# Minibinder variants against a bacterial nucleotidyltransferase

Target, a bacterial nucleotidyltransferase: MFKAEKQILKKIIGKLKKALGNGLIAVVAFGSRVRGDFTGESDFDVLIVVRERNADILNKIINIFQEFELKTNIPFSPIVKSMKTFEKEKAYQTGFFRNIESEGVPNNSCFHIRT

Starting minibinder: NVSEALIDRKNEEVFQRVLARMRQNGKNPSKLSPEYIEFMKEIIGEYVSEGLVMFDKRGILTPENIERLLRKIVYAISEQGFRELL

Predicted starting complex, target first:
Amino acid sequence: MFKAEKQILKKIIGKLKKALGNGLIAVVAFGSRVRGDFTGESDFDVLIVVRERNADILNKIINIFQEFELKTNIPFSPIVKSMKTFEKEKAYQTGFFRNIESEGVPNNSCFHIRT
Amino acid sequence: NVSEALIDRKNEEVFQRVLARMRQNGKNPSKLSPEYIEFMKEIIGEYVSEGLVMFDKRGILTPENIERLLRKIVYAISEQGFRELL
């Protein structure tokens, strides 16, 4: 993950925190950009864990990432999960959870993934 | 605009395709617990709703793009949701 992309993700987290307050649990970069095996065309995969996942929350998150994608040309791919669903993925040891566990980079100046 | 009815129909379509893919791969969906089936449906609902909302906001919510989205979701669920539990 490039330094400039990391700084932009920090700005996105600031907006997410303002919009969601304590409903924002974690933000985790993952996927090929974190692994270093990406092409320049690869999506920037970001897990967003929230306390409650409803239509309002989903729309707020997608709007924020779209704003930054338009400004920066970084192809963000947000993946929004409730804390409950993420805990179920951990309990079932899904492929998604194993990818996050093995390669995820927490961008949690304010939050940590809780195990 | 993405309606709950559209989401519900696409959720059901994805669920049935996941079950069909399990059968094609020699798996028996009848061995899945009700709890695991509920979990699969929750994950499907997350992927479908997010994908449809994202496509709508980008102005690309077309029948062709919806079908591409559903196929990607079926693949993701089939590789992530059940591979080690059967």

All structures and binding effects here are computed predictions that only experiments could confirm.

## 1. Q80D

The mutation Q80D, in binder helix 3, was predicted to strengthen binding greatly. Glutamine had only grazed target T94 and G95, whereas aspartate rested against T94 and hydrogen-bonded to the G95 backbone. Binder Y47 also gained packing with target K81. The short carboxylate probably had the right reach for the backbone there. This variant became the running best.

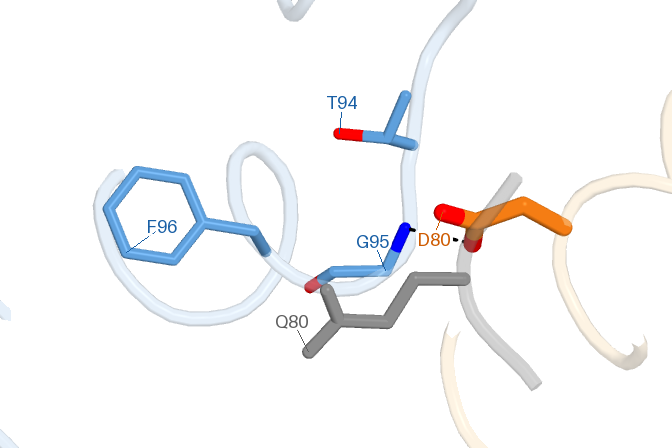
Q80D beside target T94, G95 and F96, with the old side chain gray, the new one orange and target residues blue. The close-ups each come from a single predicted structure, whose polar contacts are dashed; a bond that most other predictions lack is treated as absent in the text.

## 2. F39L/E46D/D80E

F39L/E46D/D80E was predicted to bind far more weakly than the running best. In binder helix 2, L39 no longer reached target T94, and D46 exchanged contacts with target K81 and T85 for a salt bridge to R53. The longer E80 lost the hydrogen bond to target G95. Each conservative swap thus altered reach, although none could be blamed individually.

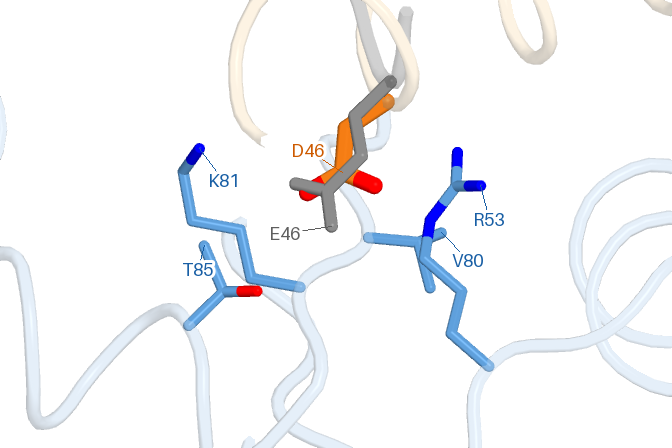
E46D with target R53, V80, K81 and T85.

## 3. K57D

A large weakening of binding was predicted for K57D. The helix 2 lysine had lain against target I62 and hydrogen-bonded to N63, while aspartate held no lasting contact. Binder Y47 and M54 also lost their target partners, K81 and P78. Aspartate was probably too short to replace either the hydrocarbon stem or the polar tip of lysine.

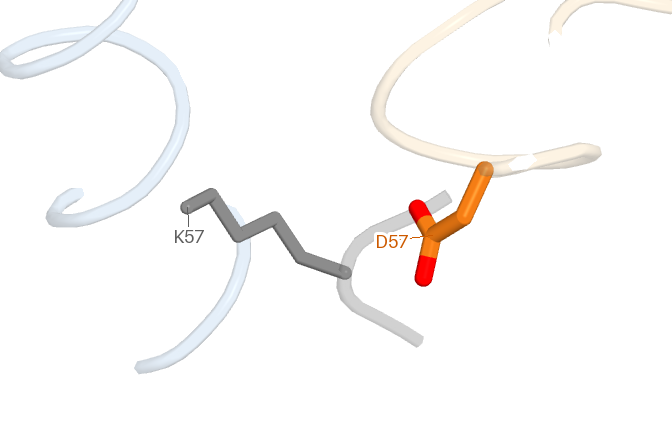
K57D, with the old binder overlaid on the new pose and no target residue near enough to draw.

## 4. E46F

By the score, E46F was far inferior to the running best. The glutamate side chain had formed a salt bridge with target K81 and a hydrogen bond with T85. Phenylalanine merely leaned on target R53, and binder V53 lost touch with target I62. This polar patch appeared to need bonds that a hydrocarbon ring could not supply.

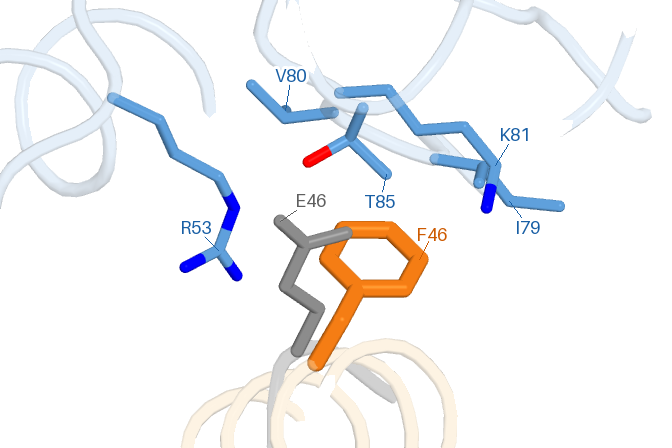
E46F among target R53, I79, V80, K81 and T85.

## 5. Y47E

Y47E, in helix 2, was predicted to weaken binding. Tyrosine had both hydrogen-bonded to target K81 and pressed against it, and glutamate replaced these contacts with a salt bridge. The charge pair may not have repaid the lost ring packing, particularly as binder E46 already offered that lysine an acidic partner.

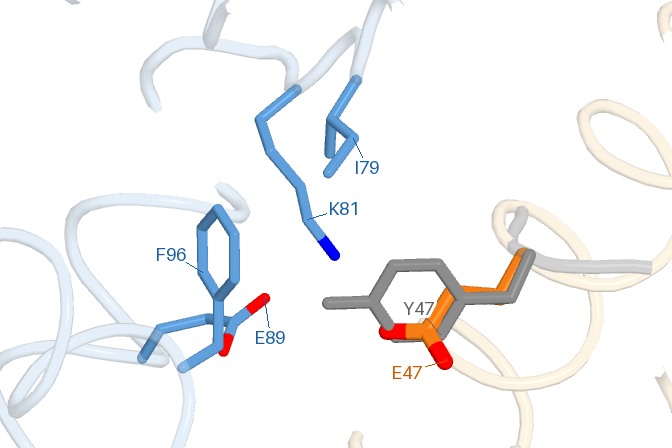
Y47E near target I79, K81, E89 and F96.

## 6. I43D/E50F/E84I

The variant I43D/E50F/E84I was predicted to bind much more weakly. Binder D43 paired with target K81 but sat near the like charge of E89, and binder E46 lost its own bridge to K81. F50 gave up a hydrogen bond to the target V80 backbone for hydrophobic contacts, while I84 kept the contact with target Y92. Both repulsion and lost polar bonds could have contributed.

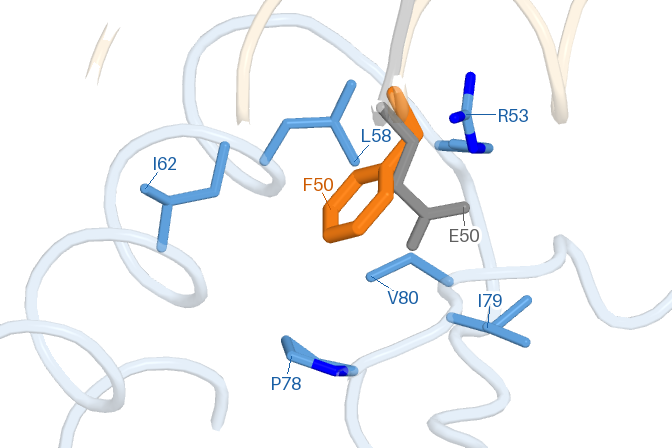
E50F in the triple variant, with target L58, I62, P78 and V80.

## 7. E50F

On its own, E50F was inferior by the score. The ring touched target L58, I62, P78 and V80 but could not keep glutamate's hydrogen bond to the V80 backbone. Binder K57 also lost its bond to target N63. Burying backbone without a polar partner probably cost more than the packing returned. The drop was smaller than in variant 6, suggesting that I43D, E84I or both had added harm there.

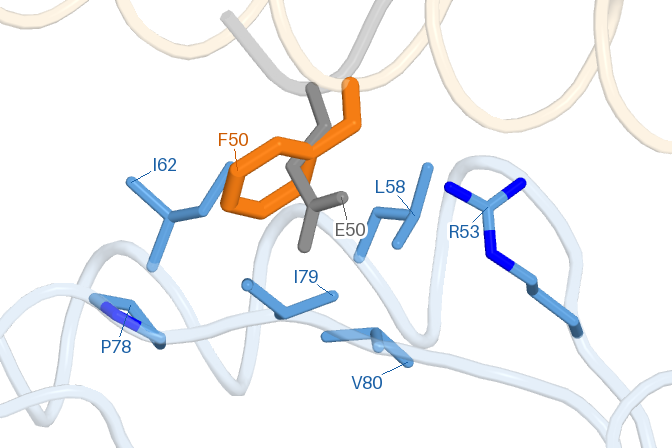
E50F alone, with target L58, I62, P78 and V80.

## 8. Y36F/E50H/K57Q

Together, Y36F/E50H/K57Q were predicted to weaken binding sharply. F36 stayed against target Y92, and H50 met target I62 and P78 but lacked the V80 backbone bond. Q57 hydrogen-bonded to target N59 instead of N63. Elsewhere, binder E42 and V53 gained packing while Y47 and M54 lost contacts. The missing backbone bond echoed E50F, though its share of the loss was not isolated.

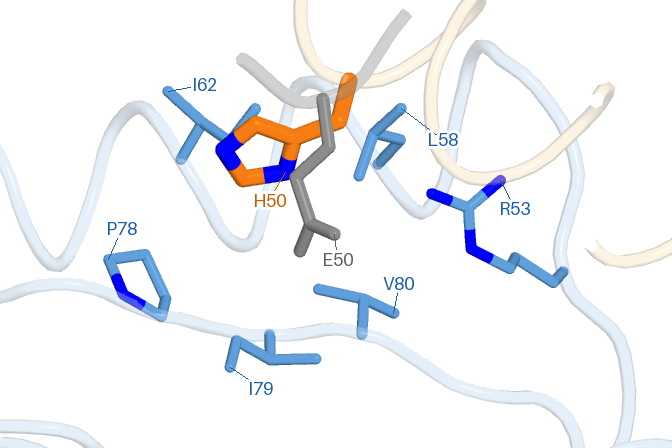
E50H beside target I62, P78, I79 and V80.

## 9. R58Q

With R58Q, the binder was predicted to bind far more weakly. The helix 2 arginine had made a salt bridge to target E69 and a hydrogen bond to the F76 backbone. Glutamine only brushed target Q66, and binder Y47 and M54 lost contacts, although I43 and E46 gained some. Arginine's length and charge probably helped anchor this end of the helix.

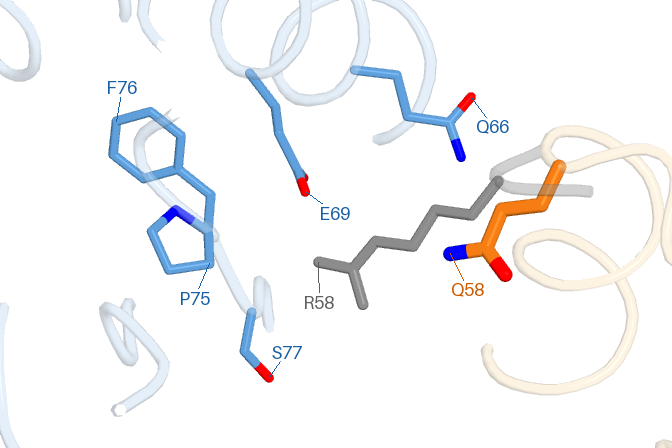
R58Q with target Q66, E69 and F76.

## 10. E46W

E46W was far inferior by the score. The tryptophan could not be placed reliably, so its contacts offered no explanation. As with phenylalanine, a bulky ring presumably could not stand in for glutamate's bonds to target K81 and T85. The running best still carried Q80D alone.

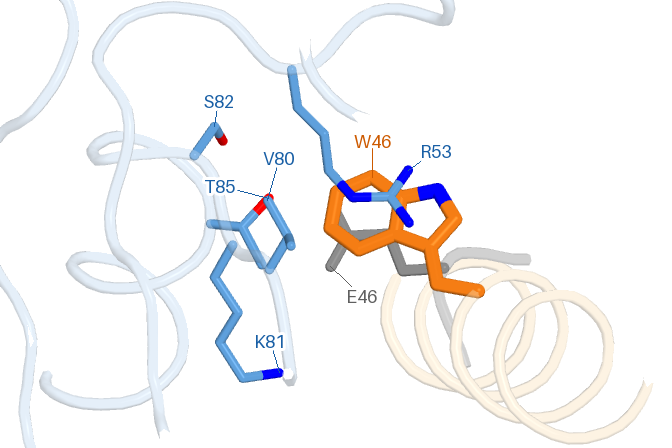
E46W near target R53, K81, S82 and T85.

## 11. N25H/I43R/E50N

N25H/I43R/E50N was predicted to bind more tightly. Where isoleucine had hardly reached the target, R43 lay against E89 and T94 and formed a salt bridge with E89. N50 hydrogen-bonded to the backbone of both target P78 and V80, plausibly because an amide can donate as well as accept. Position 25, in helix 1, made no stable target contact before or after.

Binder E46 also gained hydrogen bonds to target S82, and Y47 switched from target K81 to E89. I43R and E50N were the likelier contributors, but neither was tested alone. All three mutations joined Q80D in the running best.

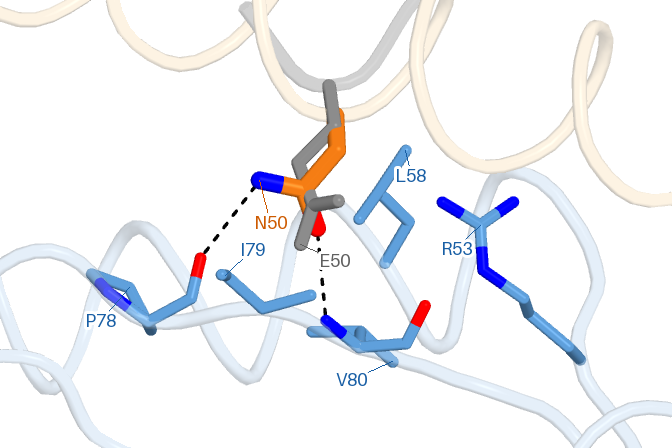
E50N alongside target P78, I79 and V80.

## 12. F39K/E42D/D80E

Against the new running best, F39K/E42D/D80E was predicted to weaken binding greatly. The modelled arrangement was too uncertain to assign new contacts. The mutations may have disrupted the seating of binder F39 among target K88, E89, Y92 and T94, the salt bridge from E42 to target K88, or the bond from D80 to target G95.

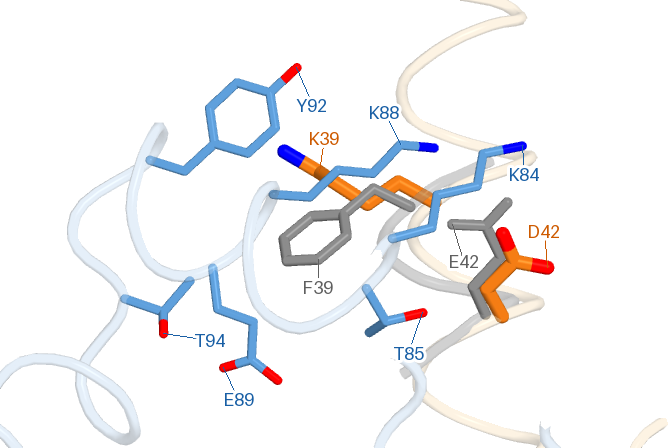
F39K and E42D with target K88, E89, Y92 and T94.

## 13. Y36I/F39W/D80S

The combination Y36I/F39W/D80S was much inferior by the score. I36 still touched target Y92, while the larger W39 reached target T85 in place of T94. S80 had no persistent contact, and binder R43 also left target T94. Loosening around that loop residue was a plausible cause, but it could not be assigned to one mutation.

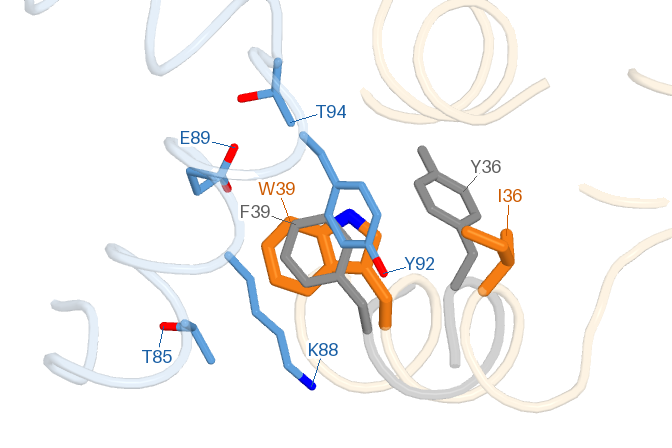
F39W and Y36I with target T85, K88, E89, Y92 and T94.

## 14. N50I/D80Y/E84F

Much weaker binding was predicted for N50I/D80Y/E84F. I50 traded asparagine's backbone hydrogen bonds for nonpolar contact with target L58, I62, P78 and V80, much as phenylalanine had. On helix 3, neither Y80 nor F84 engaged the target steadily, so their predecessors' contacts with target T94, G95 and Y92 disappeared. Added hydrophobic bulk seemed a poor substitute for well-placed polar groups.

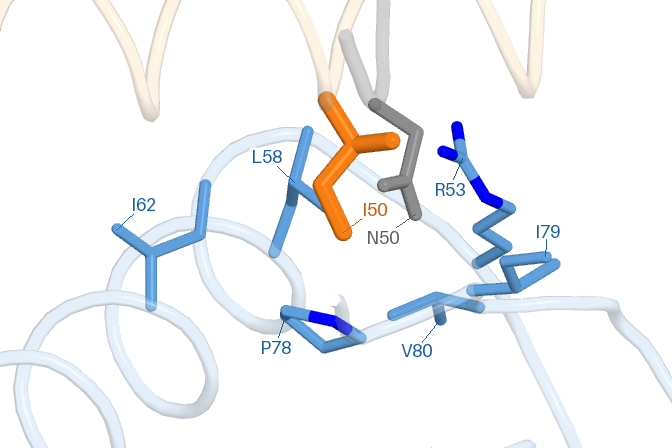
N50I among target L58, I62, P78 and V80.

## 15. M54I

M54I was predicted to leave binding about the same. Isoleucine preserved methionine's contact with target P78 and added one with I62. This helix 2 position apparently accepted either aliphatic side chain, with no clear benefit from the extra contact. The mutation was not carried forward.

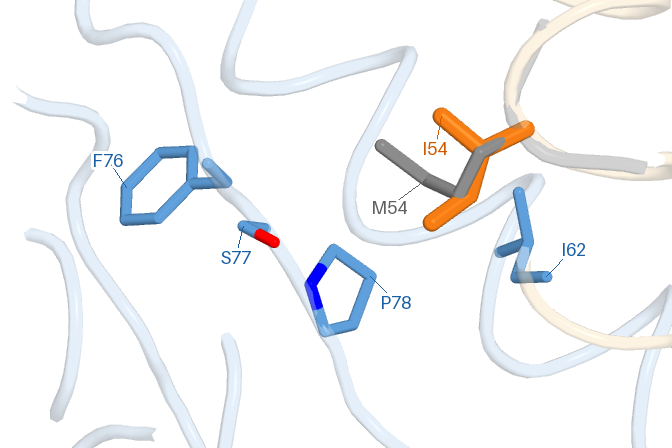
M54I next to target I62, F76, S77 and P78.

## 16. F39H/K57M/R83Y

F39H/K57M/R83Y was predicted to bind more weakly. H39 lost contact with target T94, and M57 stayed against target I62 without lysine's hydrogen bonds to N63 and Q66. Binder R58 also lost a salt bridge to target D43. R83Y removed a positive charge near target R98, but any relief was apparently outweighed.

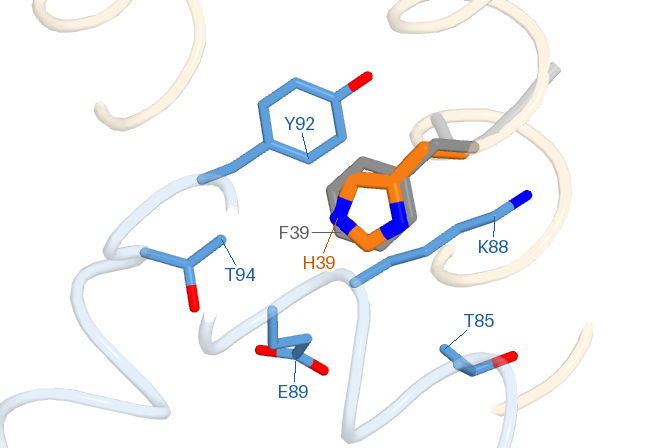
F39H with target K88, E89, Y92 and T94.

## The best design and what the predictions favor

The overall best was variant 11, carrying N25H/I43R/E50N/Q80D, and it was predicted to bind far more tightly than the start.

Final sequence: NVSEALIDRKNEEVFQRVLARMRQHGKNPSKLSPEYIEFMKERIGEYVSNGLVMFDKRGILTPENIERLLRKIVYAISEDGFRELL

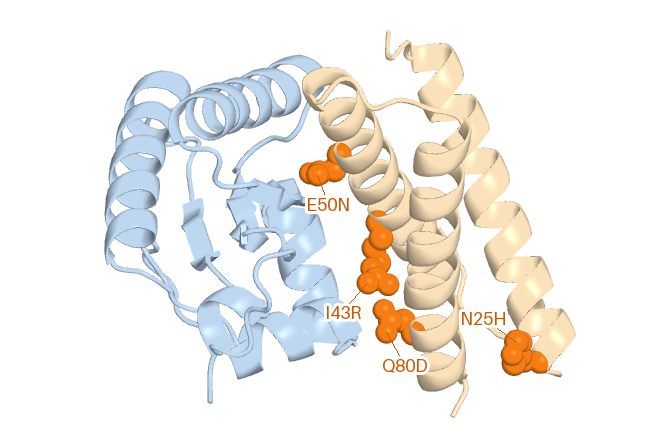
The final complex, with the target pale blue, the binder pale orange and side chains that differ from the start as orange spheres.

The predictions favored compact polar side chains where the binder met target backbone. Aspartate at 80, bonded to target G95, gave the only gain traceable to a single mutation. Asparagine at 50 matched the target strand at P78 and V80, although it was tested only in combination.

Along helix 2, they favored long charged residues: E46 for target K81 and T85, K57 for target I62 and N63, R58 for target E69 and D43, and probably R43 for target E89. Nonpolar contact came from binder Y36 and F39 around target Y92, and from V53 and M54 over target L58, I62 and P78. Isoleucine served about equally at 54, and tyrosine was preferred to glutamate at 47.

The predictions argued against aromatic rings at 46, hydrophobic replacements at 50, aspartate at 57 and glutamine at 58. Less directly, the combined variants argued against an acid at 43 and against replacing F39 or D80.